Side-chain substitutions in a nanobody against ribosomal protein uS9

The starting design was a 122-residue nanobody (VHH) that could not be placed reliably on its target, small ribosomal subunit protein uS9. All structures and binding outcomes described here were computed from models of the complex, and none was measured.

Target sequence: MKPLVQTTGRRKSAIARVRFRAGEGKITVNGRTVEDYFPNDTHRMILTEPLRVAEAADRYDIDATMDGGGPTGQAGAMRLGIARGLAELDPEDRAALKQAGFLTRDARAKESKKYGLKKARKAPQYSKR

Starting nanobody: EVQLVESGGGVVQPGGSLRLSCAASGFTFSENFTYWYRQAAGIERELIASISRDGTTQYVDSVKGRFTISRDNSENTMYLQMNSLRAEDTGLYYCAATVKRSPGSKRRNFYWGQGTLVTVSS

Numbering runs sequentially along each chain and follows no antibody scheme. Each design was made from, and compared with, the best one so far, called the reference.

1. The Y35M substitution in CDR1 decreased the nanobody's predicted affinity. Methionine replaced an aromatic ring with a flexible chain, but neither version had a dependable placement, so contacts could not explain the decline. The starting design remained the reference.

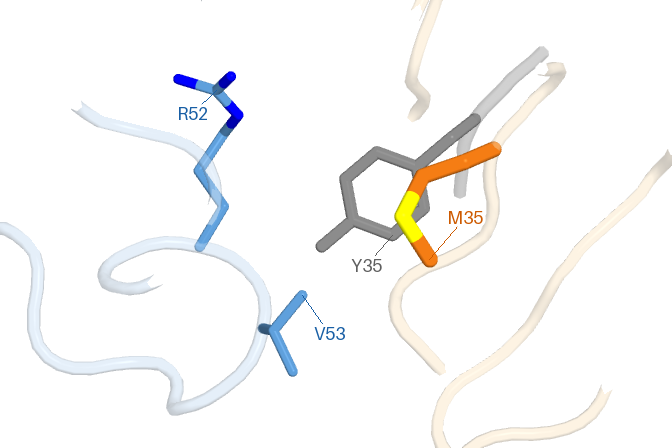
Y35M is shown near target R52 and V53, with the old side chain gray, the new one orange and target residues blue. Dashes in these pictures mark polar contacts in a single prediction; the text follows the consensus of the predictions, so the two can differ.

2. F33Y, also in CDR1, was likely an improvement. The nanobody now took up a defined position, with Y33 just grazing target R52 and E55. A hydroxyl may suit such charged surroundings, although these light contacts hardly explained the gain. This design became the reference.

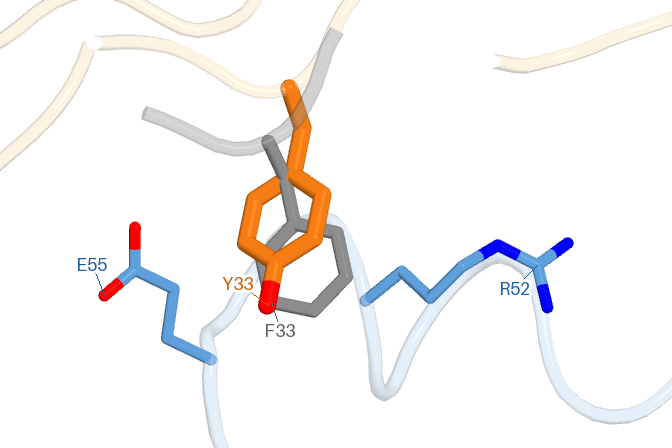
F33Y is shown with target R52 and E55.

3. The S50R+F110Y design, modelled with the target, was seemingly a far weaker binder. In the reference, S50 in CDR2 brushed target M45, while F110 in CDR3 nestled among target V53, A96, Q99 and A100 and made a backbone hydrogen bond to Q99. The new design had no reliable placement. Either a bulky charge at position 50 or a hydroxyl in the largely nonpolar site of F110 could have been responsible.

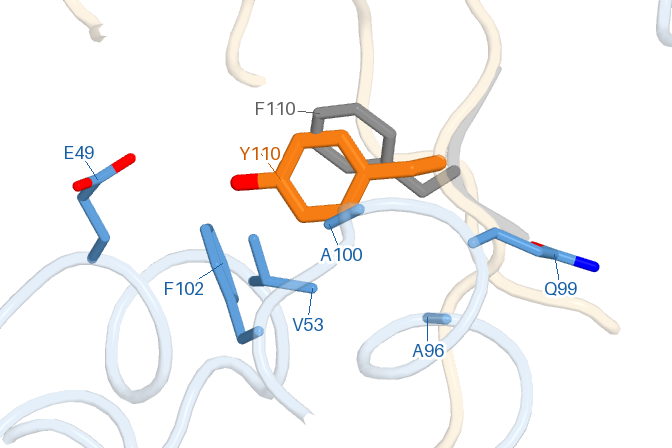
F110Y, overlaid on the reference pose, is shown with target E49, V53, A96, Q99, A100 and F102.

4. With R101K in CDR3, affinity was predicted to stay put. R101 had formed a salt bridge with target E92 and a hydrogen bond to its backbone, whereas lysine found no lasting partner. Those interactions apparently contributed little, and the reference kept R101.

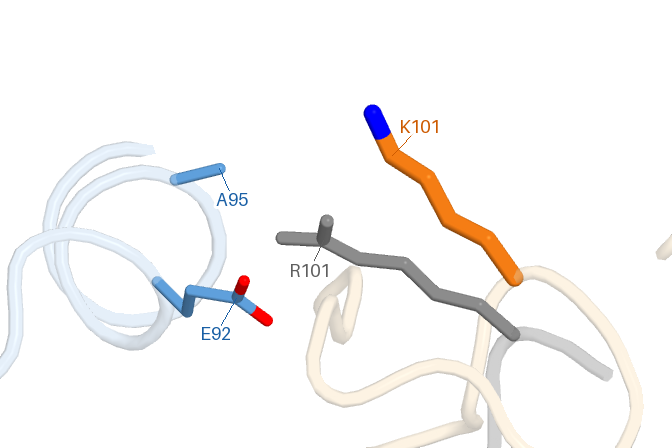
R101K is shown with target E92 and A95.

5. For R53N+R108L, binding was expected to be far weaker than the reference's. Binder R53 in CDR2 and R108 in CDR3 had both formed salt bridges with target E55, and R108 had also rested against it. With both charges gone, the nanobody lost its defined position. This suggested a need for positive charge near E55, without showing which substitution mattered more.

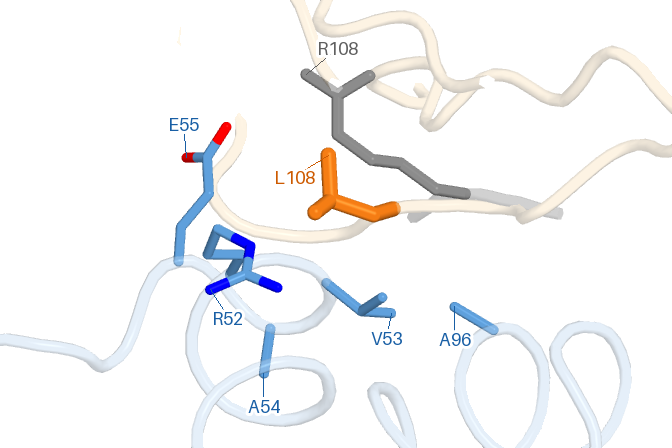
R108L is shown with target R52, V53, A54, E55 and A96.

6. After N109F in CDR3, computed affinity held. Asparagine had lain against target Q99, and phenylalanine reached A95 as well. The nanobody shifted, and its R108 gained a salt bridge with target D93. However, binder R101 lost its hydrogen bond to target E92, and binder R107 lost both its salt bridge with D90 and its contact with E92. Gains and losses may have cancelled, and N109 was retained.

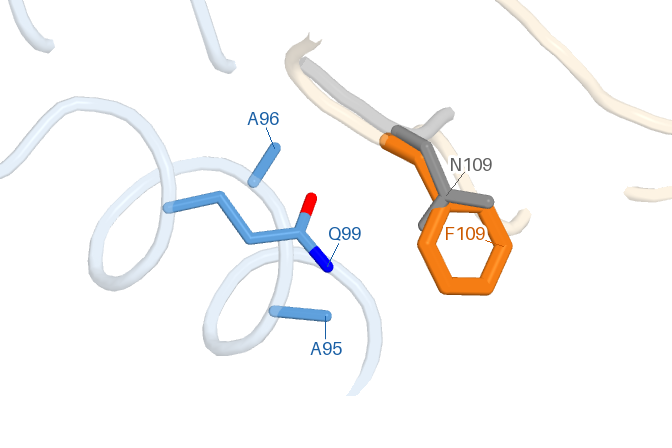
N109F is shown with target A95, A96 and Q99.

7. Within CDR3, K100R+R108K greatly increased predicted affinity. Binder K100 had lacked a steady partner, but R100 formed a salt bridge with target E55. Binder position 108, previously paired with E55, now lay against target A54 and paired with D93. As the nanobody shifted, its D61 moved a backbone hydrogen bond from target T42 to D41, while its V60 left T42 and its K64 lost a salt bridge with D41. Giving each CDR3 charge its own acidic partner plausibly helped, although neither substitution was tested alone. Both were carried forward.

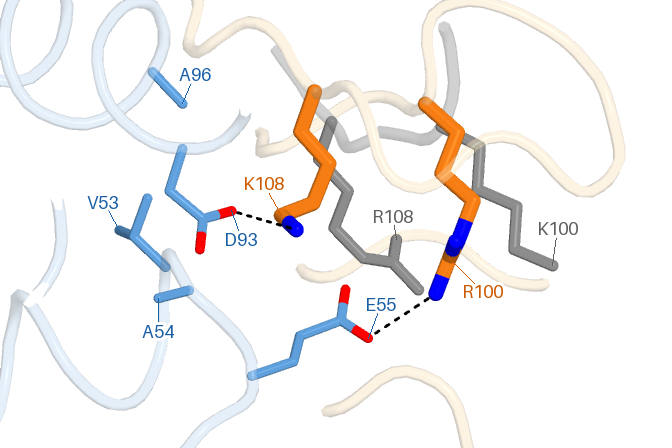
K100R+R108K is shown with target V53, A54, E55, D93 and A96.

8. K108G+N109V was likely a large setback. K108 had engaged target A54 and D93, and N109 had lain against target Q99 and hydrogen-bonded to it. Glycine and valine offer neither the charge nor the side-chain amide, and no dependable complex emerged. This design alone could not separate the two effects.

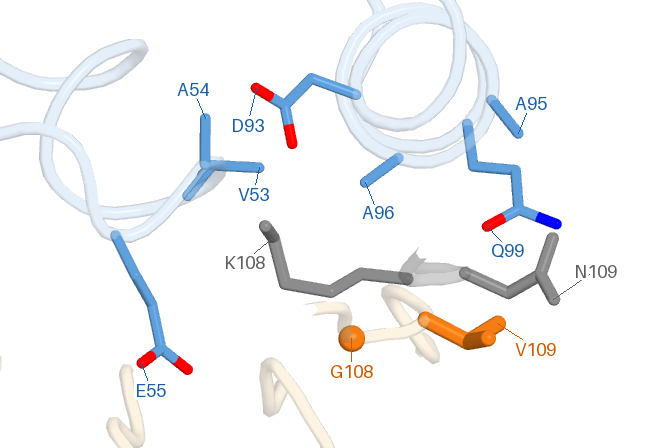
K108G+N109V is shown with target V53, A54, E55, D93, A95, A96 and Q99.

9. The modelled Y33R design appeared to be a weaker binder. Like tyrosine, arginine lay against target R52, but the nanobody shifted and its L92 met target Y115. Putting a positive charge beside R52 was probably less favorable than presenting an aromatic face to it. Y33 was retained.

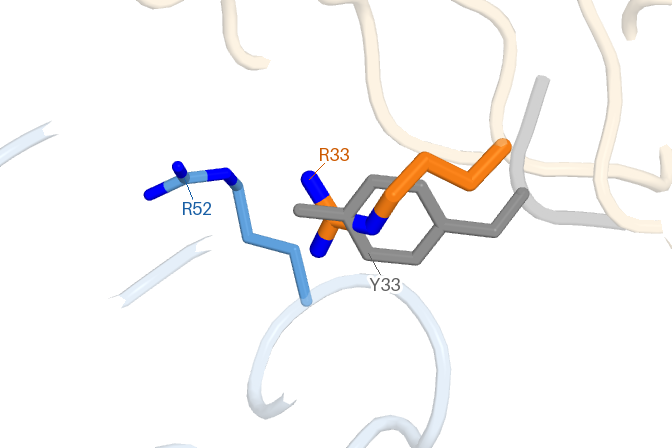
Y33R is shown with target R52.

10. With R53Y, affinity was predicted to decrease. Binder R53 had formed a salt bridge with target E55, which tyrosine only skimmed. Elsewhere, binder D61 returned its backbone hydrogen bond from target D41 to T42, binder K64 regained its salt bridge with D41, and binder E44 approached the like-charged target D106. The lost charge pair was the simplest explanation, and R53 stayed.

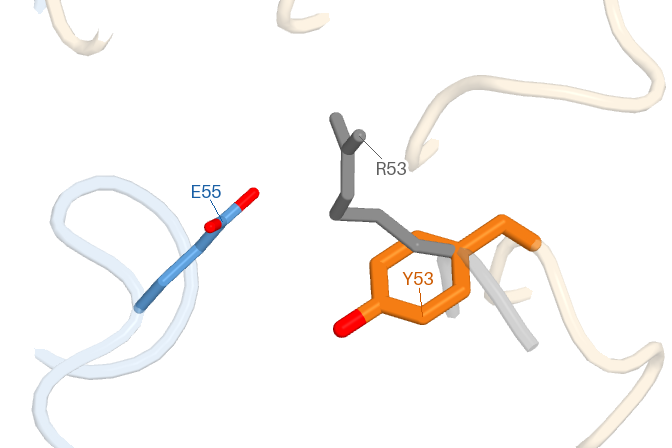
R53Y is shown with target E55.

11. For R53P, binding was expected to be weaker than the reference's. Proline gave up the salt bridge with target E55 and made no lasting contact, although a shift brought binder Y33 against E55. Proline also constrains a loop, but the decline with two such different replacements pointed to the missing positive charge as their common fault.

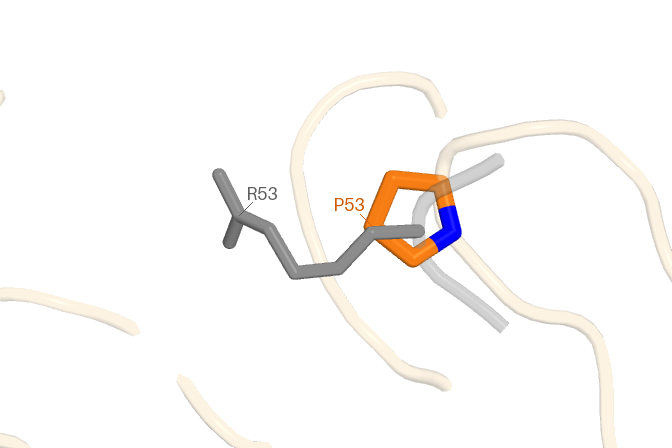
R53P is shown with the previous binder overlaid on the new pose and no target residue close enough to draw.

12. As a result of Q58E in CDR2, computed affinity increased greatly. Glutamine had rested against target M45, whereas glutamate formed a salt bridge with target R52. The two side chains are nearly the same size and shape, so the gain most likely came from answering the positive charge of R52. This design became the reference.

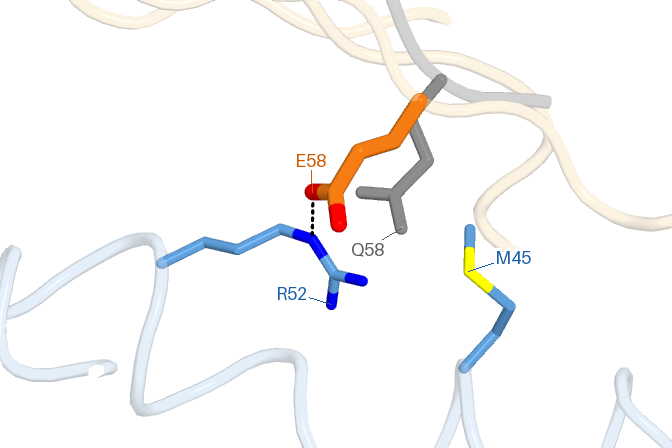
Q58E is shown with target M45 and R52.

13. The K108W substitution sharply decreased predicted affinity. Lysine had lain along target A54 and formed a salt bridge with D93, but with tryptophan the nanobody could not be placed reliably. A broad, neutral ring cannot make that charge pair and may also have been too bulky for the site.

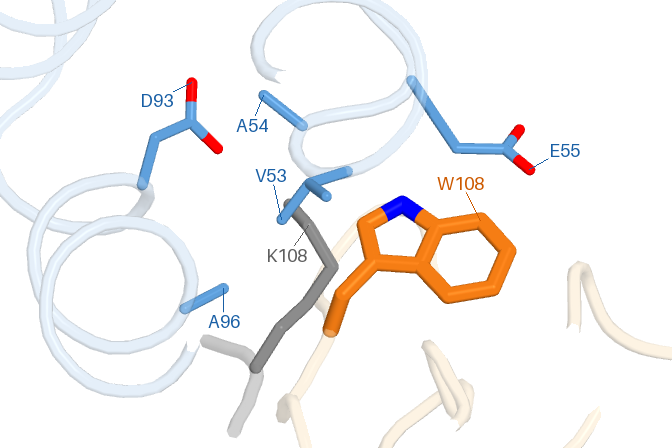
K108W is shown with target V53, A54, E55, D93 and A96.

14. Y33G was likely a setback. In the reference, tyrosine lay against both target R52 and E55. Glycine kept neither contact, and the nanobody shifted. The ring evidently supplied useful contact surface, although added flexibility in CDR1 could also have played a part.

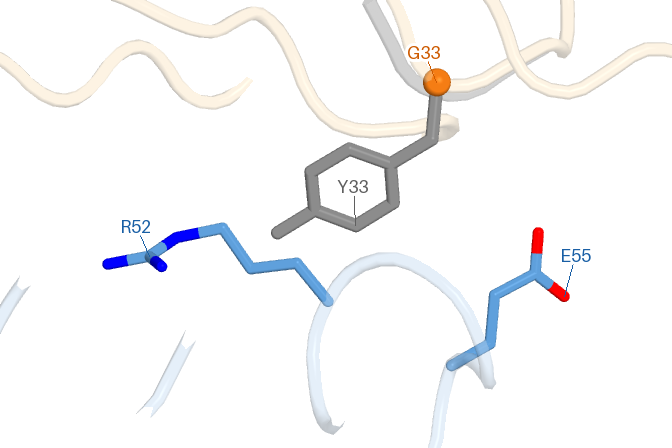
Y33G is shown with target R52 and E55.

15. The E58D+F110L design, as modelled, seemed a far weaker binder. E58 had paired with target R52, and F110 had occupied the site formed by target V53, A96, Q99 and A100. Although one substitution preserved charge and the other hydrophobicity, no trustworthy placement remained. Aspartate may have been too short to reach R52, or leucine too small to fill the site, but the effects were not separated.

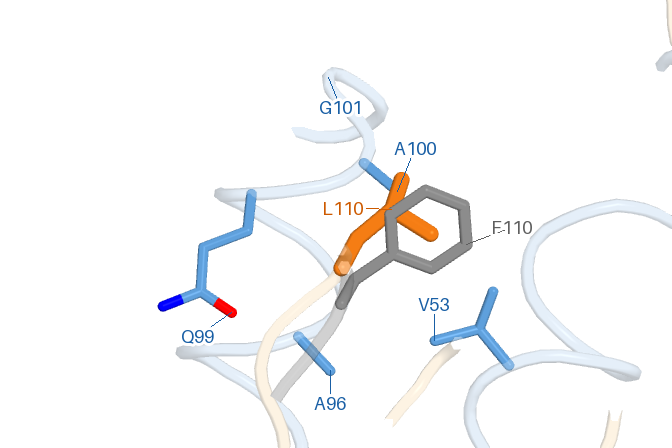
F110L, overlaid on the reference pose, is shown with target V53, A96, Q99, A100 and G101.

16. With Y33F, affinity was predicted to stay about the same. Despite a shift of the nanobody, phenylalanine lay against target R52 and E55 as tyrosine had. The hydroxyl that helped in design 2 thus seemed dispensable here, perhaps because the salt bridges added since then held the complex in place. The reference kept Y33.

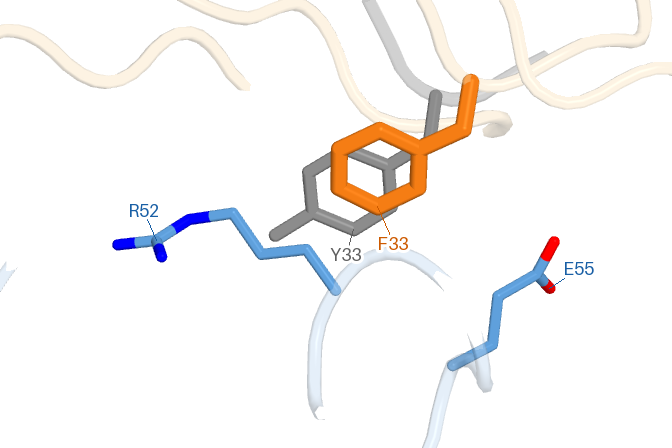
Y33F is shown with target R52 and E55.

17. For K108G, binding was expected to be far weaker than the reference's. The contact with target A54 and the salt bridge with D93 gave way to a faint touch on A96. The nanobody shifted so that its R107 paired with target D90 and rested against E92, but this did not compensate. Losing K108 was therefore enough for a large decline like that in design 8, leaving the effect of N109V unknown.

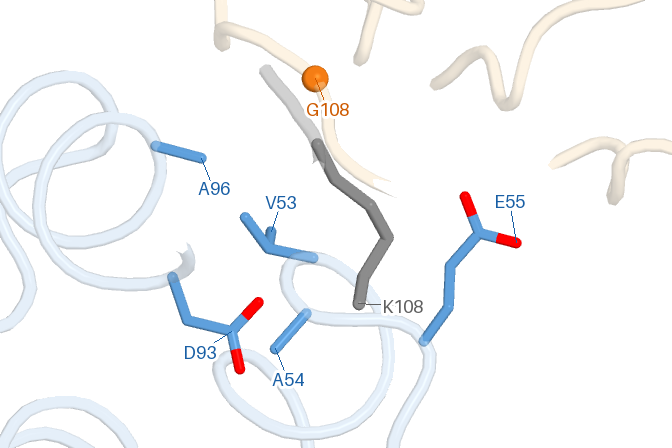
K108G is shown with target V53, A54, E55, D93 and A96.

The best design overall was design 12, which carried F33Y+Q58E+K100R+R108K. It was predicted to bind far better than the starting nanobody, and its interface was modelled with confidence.

Final nanobody: EVQLVESGGGVVQPGGSLRLSCAASGFTFSENYTYWYRQAAGIERELIASISRDGTTEYVDSVKGRFTISRDNSENTMYLQMNSLRAEDTGLYYCAATVRRSPGSKRKNFYWGQGTLVTVSS

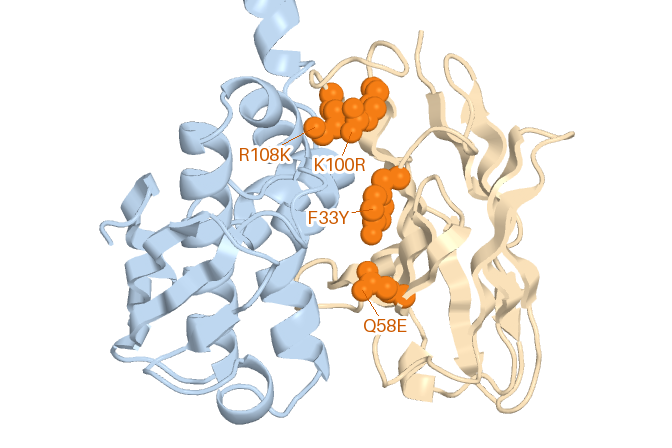
The final complex is shown with the target pale blue, the nanobody pale orange and the side chains that differ from the start as orange spheres.

The predictions favored a binder that matched this target's charges site by site. Acidic target residues called for positive partners: binder R53 and R100 for E55, and binder K108 for D93. Target R52 called for the opposite charge, supplied by glutamate at binder position 58, and for an aromatic ring at position 33, where tyrosine and phenylalanine served about equally in the final setting.

Alongside these charge pairs, the favored design placed F110 on the largely nonpolar patch of target V53, A96, Q99 and A100, with binder N109 and W112 hydrogen-bonding to Q99. Binder Y35 lay against target R52 and had been preferred to methionine in the starting design. Framework residues Y37, L47, V60 and D61 lined the target surface from D41 to R52, while binder E44 paired with target R11 and R79, and binder K106 with D90. The framework positions and K106 were not varied, so their importance was untested.

The predictions argued against removing the positive charge at binder position 53 or, especially, 108, and against arginine or glycine at position 33. They also suggested caution with even conservative changes to E58 or F110, although those fared poorly as parts of paired substitutions and were never tested alone.